An exposed methionine sits on a loop of the target, a DUF2141 domain-containing protein from Gallionellaceae, within a hydrophobic patch edged by charged side chains. A 75-residue helical minibinder against this site was altered by swaps chosen by a script, and each variant was compared with the baseline, meaning the best design up to that point. All structures and effects on binding described here were predicted by computation, and none was measured.

Target sequence: MASILILLSQNCFADDSSGNLTIQVRGLLHERGQVIANLFREGDDVMQIEKAYLRTQGNISGNQTRLVFQNLKYGKYAVSVFHDGNGNGNLDHNLLSLPAEPLGFSNGFQLGLFSGLPSFEKLQFVFGPGADTIEITVK

Starting binder sequence: LNKKVKKMAKQQSKKMWKAMGFQLLEDYKEYMENNGEELTEEELEEIYSSFKEAAESADSPEEFLKIIRELLKKQ

Predicted structure:
């Protein structure tokens, strides 16, 4: 009994502990630039994206894109996404043709006047074998 | 070298905070329109400029939110 449990604990990390997390991004209004996804672990400040645990980016096809974090350990995460439409960072140029850099969050969080700031607790979701895809709408 | 890397990293967060300010302005605009008020282009530009300045000056997300809430109260 004990020997089997010890062997499983030594080898289970490789078999049942990791997978690919897919982020399906919707609500994109044009195909210019890139979509950037930032992945956070519990305890991370989701407002400091430079401290994200992982970051990935992708090009846009139509009004959506699909981003993947490969070989990610199962567990709790939070994700933020933004569309870097021209890469020059000049949001003022497109004020009247809103929005210039749409933003989205995991767990259905929508930033608004009364939502408060994003936090890990508000954005968190469980990544696992039966829950390996999330959808984020930017706006 | 280390100082330069930290400055670039902080700039990435401030870029996101600017995007959040823009999204909050969109939500505010929709809220006002749904309540029968339309903001002029000049009013929107002034509010957005203030949000952008707040993102540049704030040292924390809490300070940023505080500044944004105060700006929206004045409307």
């Amino acid at each position: 009994m004990a020997s089997i449990l010890i062997l499983l604990s030594q080898n289970c990390f490789a078999d049942d502990s990791s997978g690919n997390l897919t982020i399906q991004v919707r609500g994109l209004l044009h195909e210019r630039g890139q979509v950037i996804a930032n992945l956070f672990r519990e305890g991370d400040d989701v407002m400091q994206i430079e401290k994200a645990y992982l970051r990935t980016q992708g090009n846009i096809s139509g009004n959506q894109t699909r981003l993947v974090f490969q070989n990610l350990k199962y567990g709790k995460y939070a994700v933020s996404v933004f569309h870097d439409g021209n890469g020059n960072g000049n949001l003022d140029h497109n004020l009247l043709s809103l929005p210039a850099e749409p933003l989205g969050f995991s767990n259905g969080f929508q930033l608004g006047l009364f939502s408060g700031l994003p936090s890990f607790e508000k954005l968190q979701f469980v990544f696992g074998p039966g829950a390996d895809t999330i959808e984020i709408t930017v706006k | 070298l280390n100082k330069k890397v930290k400055k670039m990293a902080k700039q990435q967060s401030k870029k996101m905070w600017k995007a959040m300010g823009f999204q909050l302005l969109e939500d505010y605009k929709e809220y006002m329109e749904n309540n029968g008020e339309e903001l002029t282009e000049e009013e929107l530009e002034e509010i957005y400029s203030s949000f952008k300045e707040a993102a540049e000056s704030a040292d924390s997300p809490e300070e940023f939110l505080k500044i944004i809430r105060e700006l929206l109260k004045k409307q």

The binder's first helix supplied most of the starting interface. Its M16, W17 and M20 gathered around that methionine, target M47, while the second and third helices touched neighbouring loops.

## Variant 1: A9D, D27E, E41K

Binder A9 lay against target E50, and E41 only grazed target L96. Binder D27 rested on target G112 and L113, hydrogen bonding to the latter's backbone. With all three swapped, the variant ranked level with the baseline and was not kept. E27 traded the backbone bond for a salt bridge to target K139, while binder Q23 lost its hydrogen bonds to the target and Y28 left target L113. Gains and losses may have cancelled.

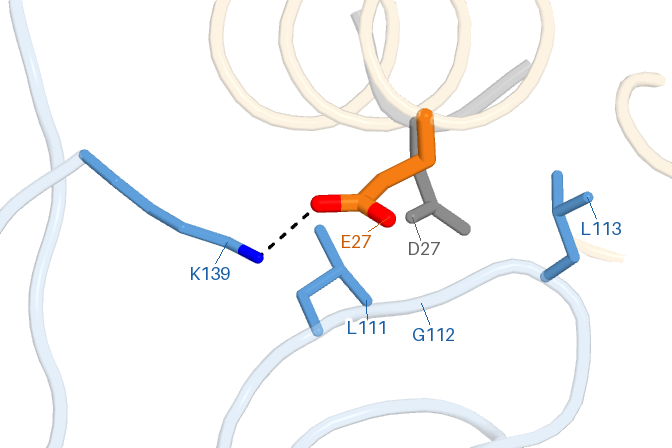
D27E beside target L111, G112, L113 and K139, with the old side chain gray, the new one orange and target residues blue. Here and below, any dashes link polar atoms that lie close in one sampled model; a bond that most other predictions lack is treated as absent in the text.

## Variant 2: M20Q

Glutamine replaced binder M20, which nestled among target M47, L103, L111 and P118. Predicted binding was far weaker, and the complex could not be modelled reliably. Glutamine is close to methionine in size, so the likely cost was burying a polar amide among side chains that offer it little hydrogen bonding.

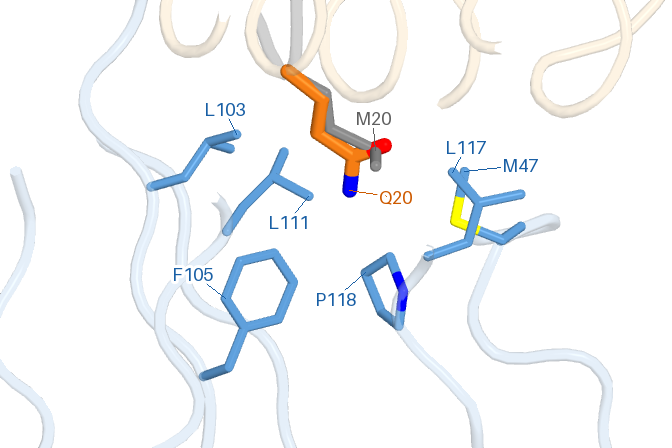
M20Q among target M47, L103, L111 and P118.

## Variant 3: K29S, Y31I

Late in the first helix, binder K29 had no lasting contact with the target, whereas Y31 leaned on target L113. Swapping both left the ranking essentially unchanged, and the baseline stood. I31 only brushed target L113 and F114, while binder L24 gained contact with L113. The ring at position 31 therefore seemed dispensable.

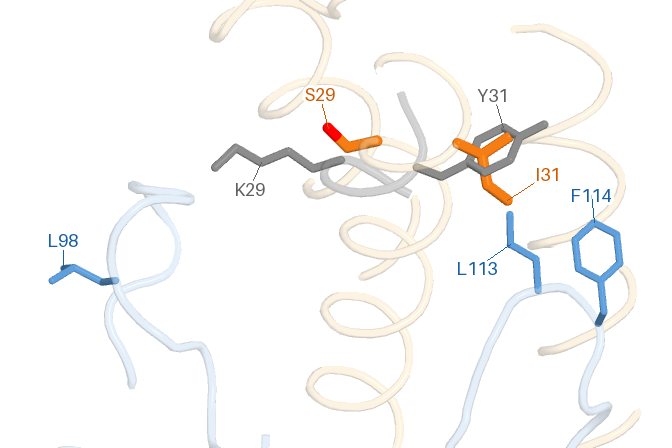
Y31I and K29S with target L98, L113 and F114.

## Variant 4: Y28A

Binder Y28, another tyrosine touching target L113, was cut back to alanine. This variant scored below the baseline and gave no dependable binding geometry. The large ring may have helped to enclose the target leucine or to brace the binder's own helices, neither of which a methyl group could do as well.

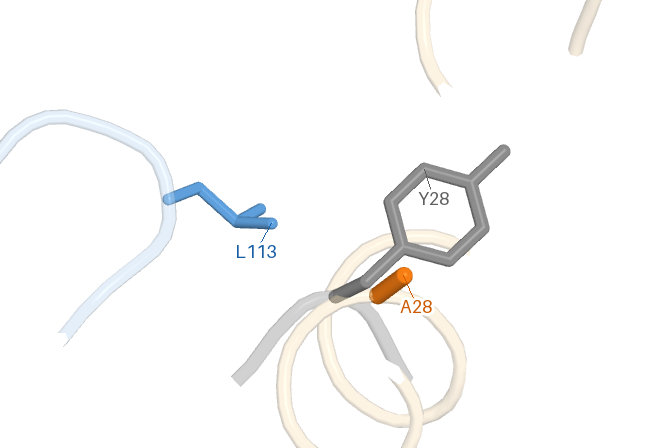
Y28A next to target L113.

## Variant 5: Q12F, E26F, Y31V

Before these swaps, binder Q12 touched target I49, Y31 touched target L113, and E26 had no consistent partner. Predicted binding was about the same, so none was retained. F12 spread across target I49, E50 and R55, F26 stayed out of the interface, and V31 scarcely reached target L113. The added aromatic surface either brought little or was offset by the shorter valine.

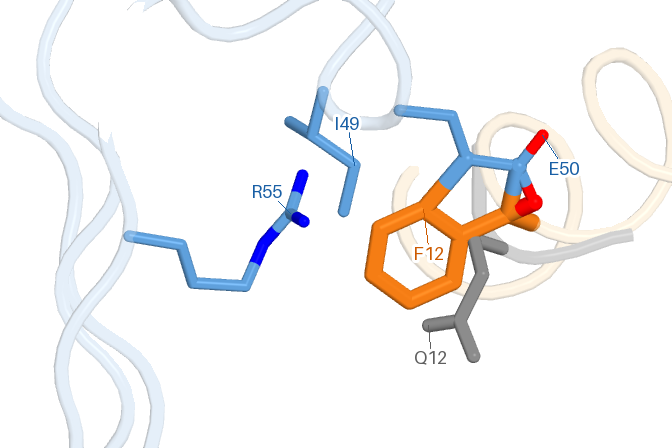
Q12F with target I49, E50 and R55.

## Variant 6: S13H

Histidine took the place of binder S13, which hydrogen bonded to target E50 and to the backbone of target I49. The design ranked worse, and its placement on the target was uncertain. Serine can approach a loop backbone closely, and an imidazole ring was probably too bulky to make the same bonds.

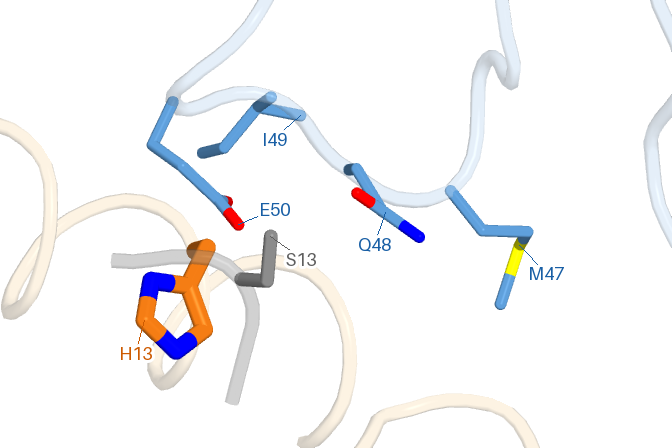
S13H beside the target loop from M47 to E50.

## Variant 7: Q12E

Binder Q12, lying against target I49, was exchanged for glutamate, which has a similar shape but a negative charge. The variant scored above the baseline and replaced it. E12 kept the contact with target I49 and formed a salt bridge to R55 on a target strand, while binder A19 settled onto target L103. The new charge pair was the most plausible source of the gain from this single swap.

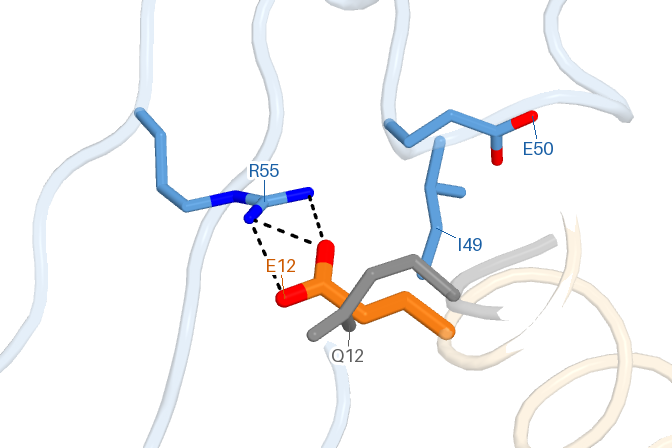
Q12E with target I49, E50 and R55.

## Variant 8: A9L, D27W

On the baseline now carrying E12, larger hydrophobic residues replaced binder A9, beside target E50, and D27, bonded to the backbone of target L113. The result ranked far worse. L9 still touched target E50, and W27 covered target G112, L113 and F114 but made no backbone bond. Binder Y28 and Y31 both lost target L113, and S13 lost a bond to the target M47 backbone. Tryptophan may have crowded out its neighbours, although L9 could have shared the blame.

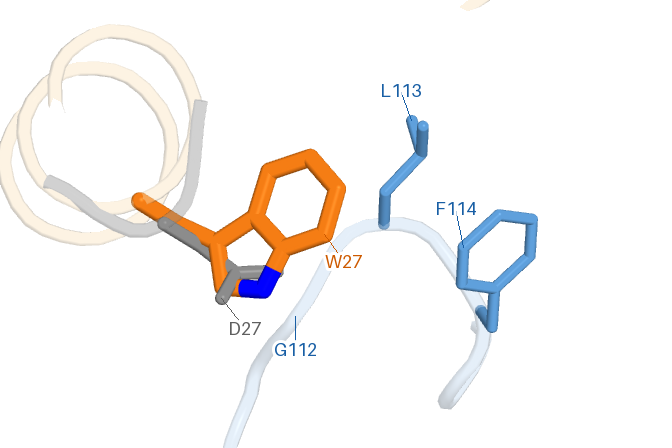
D27W against target G112, L113 and F114.

## Variant 9: A19F, E41T

Binder A19 sat against target L103, and E41 lay just within reach of target L96. With phenylalanine and threonine in their places, predicted binding was weaker. F19 extended to target F82 and E101 as well as L103, and T41 stayed marginal, but binder S13 again lost its bond to the target M47 backbone. One reading is that the ring nudged the helix out of its close fit.

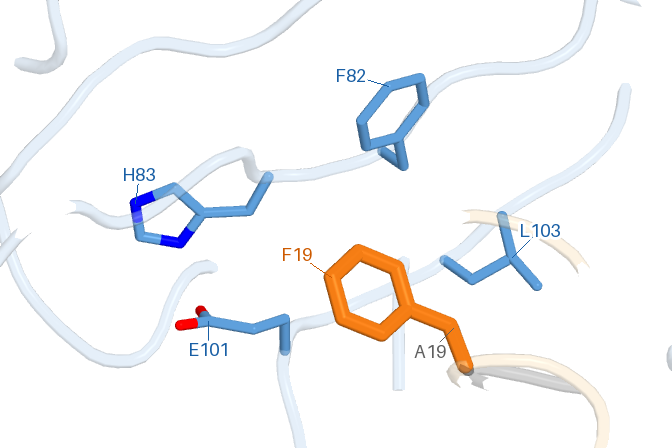
A19F among target F82, H83, E101 and L103.

## Variant 10: A9E, Q23I, K52R

Binder Q23 hydrogen bonded to the backbones of target L103 and K139, A9 touched target E50, and K52 made no regular contact. The triple swap ranked better and became the baseline, with E12 carried along. I23 gave up the hydrogen bonds and instead fitted against target L103, L111 and K139. E9 remained beside target E50, and R52 stayed clear of the target. Extending the hydrophobic cluster around binder M20 was a reasonable explanation, but none of the three swaps was tested alone.

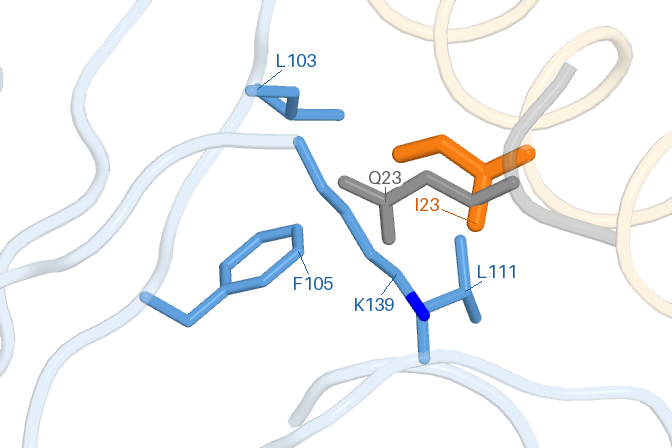
Q23I among target L103, F105, L111 and K139.

## Variant 11: F22P, Y28K

In the new baseline, binder F22 touched target A100 and Y28 touched target L113. Swapping them for proline and lysine made predicted binding much weaker. P22 had no stable contact, although K28 still reached target L113. Proline lacks the amide hydrogen needed within a helix and may have distorted the main binding element, and losing the ring at position 28 could have added to the cost.

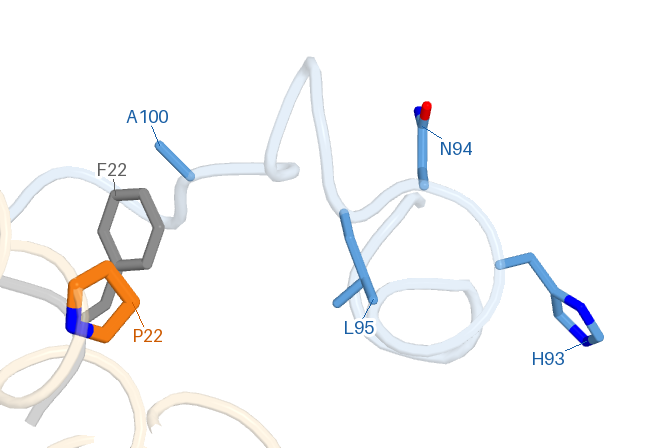
F22P with target H93, N94, L95 and A100.

## Variant 12: K18V

Valine replaced binder K18, a first-helix residue with no persistent target contact. The variant scored far below the baseline. V18 met target L91 and binder S13 gained a backbone hydrogen bond with target E50, while binder K15 lost its salt bridge to target D84. These changes did not clearly explain so large a drop. The poor helix-forming tendency of valine, which branches next to the backbone, may have contributed.

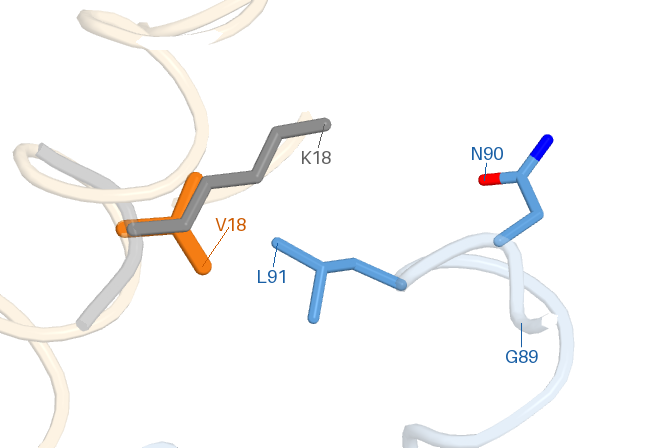
K18V near target G89, N90 and L91.

## Variant 13: E12W, I23D

Binder E12 paired with target R55 and touched target I49, while I23 lay on target L103, L111 and K139. With tryptophan and aspartate at these positions, the design ranked far worse, and no trustworthy arrangement of the complex emerged. Either removing the salt bridge or pushing a carboxylate against two leucines could have been responsible, as could both together.

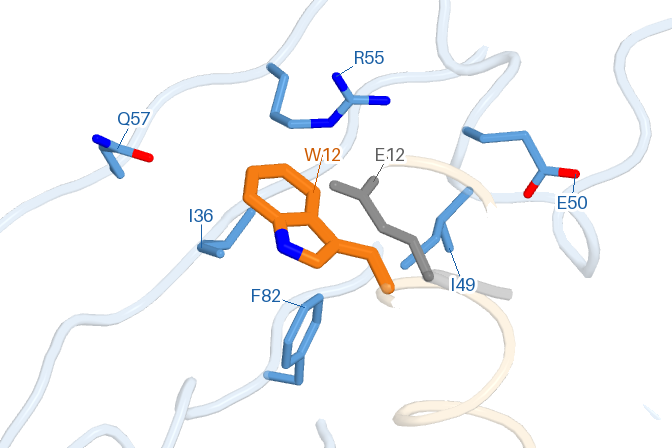
E12W with nearby target residues, including I49, E50 and R55.

## Variant 14: E41K

This swap reversed the charge of binder E41, a second-helix residue with no steady partner in the baseline. The ranking hardly moved, and glutamate was retained. K41 only skimmed target L96 and S97, consistent with a peripheral position. Binder K15 lost its contacts with target F82 and D84 at no evident cost, suggesting that the broken salt bridge alone did not account for the K18V result.

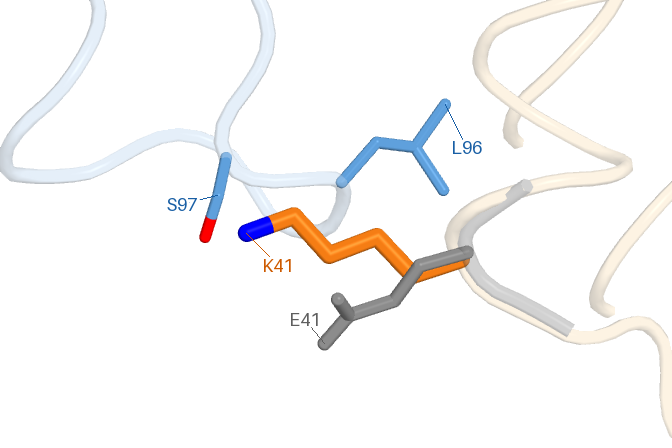
E41K near target L96 and S97.

## Variant 15: A19M, D27L, P61K

Binder A19 touched target L103, D27 bonded to the backbone of target L113, and P61 in the third helix rested on target M47. Predicted binding was far weaker after the three swaps, and the binder could not be placed with confidence. Crowding at position 19, a lost hydrogen bond at 27 and a charge beside the target methionine were all possible causes.

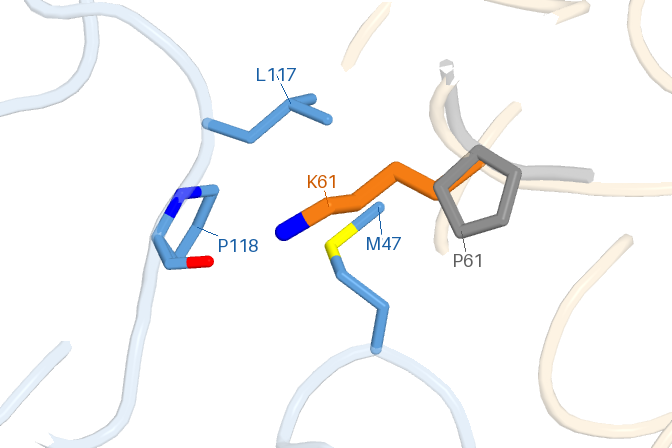
P61K with target M47, L117 and P118, shown with the variant laid onto the earlier design's pose.

## Variant 16: D27A, E41M, R69L

Binder D27, the partner of the target L113 backbone, was swapped along with E41, which had no regular contact, and R69, which grazed target L113 and G116. The variant scored below the baseline. A27 still touched target L113 but lost the hydrogen bond, M41 barely reached target L96, and L69 drew away from the target. The missing bond may have mattered because alanine, unlike the earlier glutamate, offered no salt bridge in exchange, though the other swaps could also have played a part.

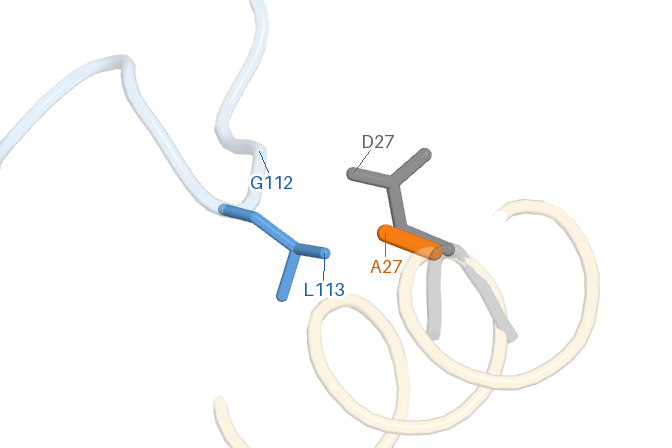
D27A beside target G112 and L113.

## Variant 17: S13A, F22S

These swaps removed the hydroxyl of binder S13, bonded to target E50 and the I49 backbone, and the ring of F22, which touched target A100. The design ranked far worse. A13 made only glancing contact with target I49 and E50, as did S22 with target L98 and P99. Together with S13H, this pointed to a need for the serine's hydrogen bonds, although the effect of losing F22 could not be separated.

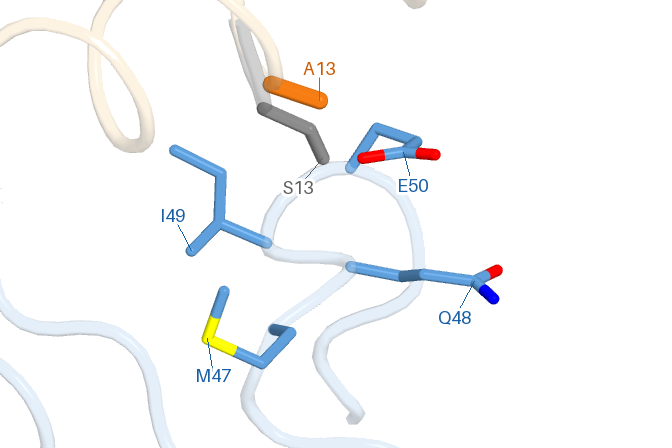
S13A beside target M47, Q48, I49 and E50.

## Variant 18: K15R, L24I

Binder K15 lay on target F82 and G89 and formed a salt bridge with target D84, while L24 touched target L111 and G112. With both swaps, predicted binding was stronger, and the variant became the baseline. R15 stayed on target F82 and bridged to both D84 and E101, as arginine's broad guanidinium group allows. I24 contacted target L111 and L113. Elsewhere, binder M16 shifted from target L103 to F105, Y31 reached target F114, and W17 let go of target M47. The extra salt bridge, the repacking or both may have produced the gain.

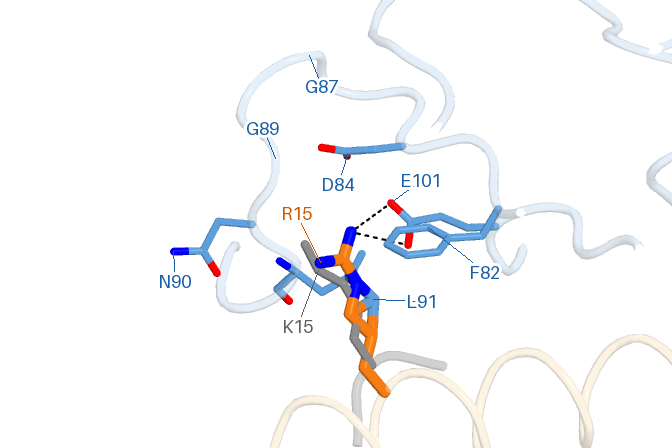
K15R with surrounding target residues, including F82, D84 and E101.

## Variant 19: Q11M, M16F

Binder Q11 had no consistent target contact, whereas M16 fitted among target M47, I49 and F105. The double swap scored far below the baseline. M11 remained outside the interface, and F16 kept the methionine's partners while adding target L103. However, binder S13, I23 and P61 lost contacts with target M47, K139 and L117, respectively. A rigid ring may have wedged the surfaces apart where a flexible methionine could adapt, though M16F was not tested alone.

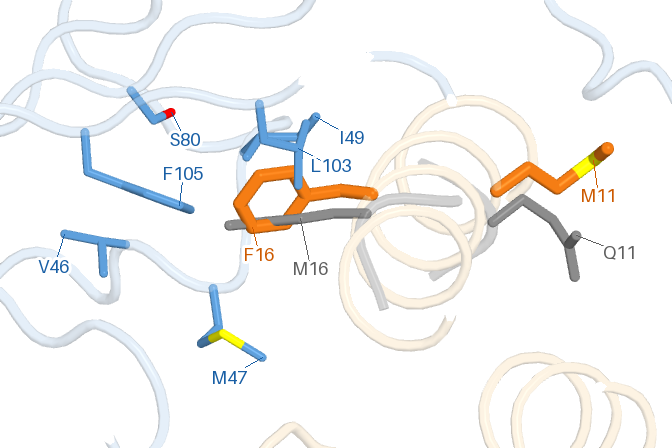
M16F and Q11M with target residues including M47, I49, L103 and F105.

## The resulting design and the target's preferences

The best design was variant 18, which carried A9E, Q12E, K15R, Q23I, L24I and K52R. It ranked far better than the starting binder, and its interface was predicted with confidence.

Final binder sequence: LNKKVKKMEKQESKRMWKAMGFIILEDYKEYMENNGEELTEEELEEIYSSFREAAESADSPEEFLKIIRELLKKQ

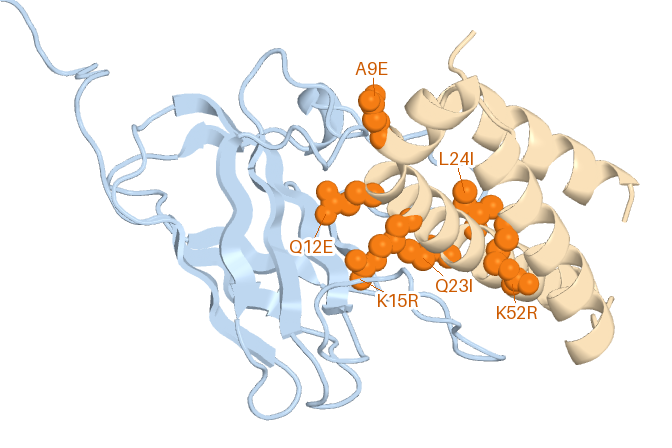
The whole final complex, with the target pale blue, the binder pale orange and side chains that differ from the start as orange spheres.

The predictions favored a helix with an aliphatic centre, in which binder M16, A19, M20, I23 and I24 covered target M47, I49, L103, F105 and L111. Flexible methionines suited positions 16 and 20, and a small residue appeared to suit 19. Around this centre, binder F22 lay on target P99 and A100, Y28 on target L113, and the third helix on target L117.

At the rim, the favored side chains were polar and matched to particular partners: glutamate at 12 for target R55, serine at 13 for the target loop from M47 to E50, arginine at 15 for target D84 and E101, and an acid at 27 for the target L113 backbone or K139. Of the retained swaps, only Q12E was shown to help on its own. Binder positions 26, 29, 31 and 41 appeared tolerant of change.

The predictions argued against polar groups at binder positions 20 and probably 23, against replacing S13 or Y28, and against residues that are poor helix formers at 18 and 22. Variants with added bulk at 16 or 19, or a hydrophobic residue at 27, also ranked worse, always alongside other swaps. Touching more of the target brought no predicted benefit when it disturbed the fit of the surrounding residues.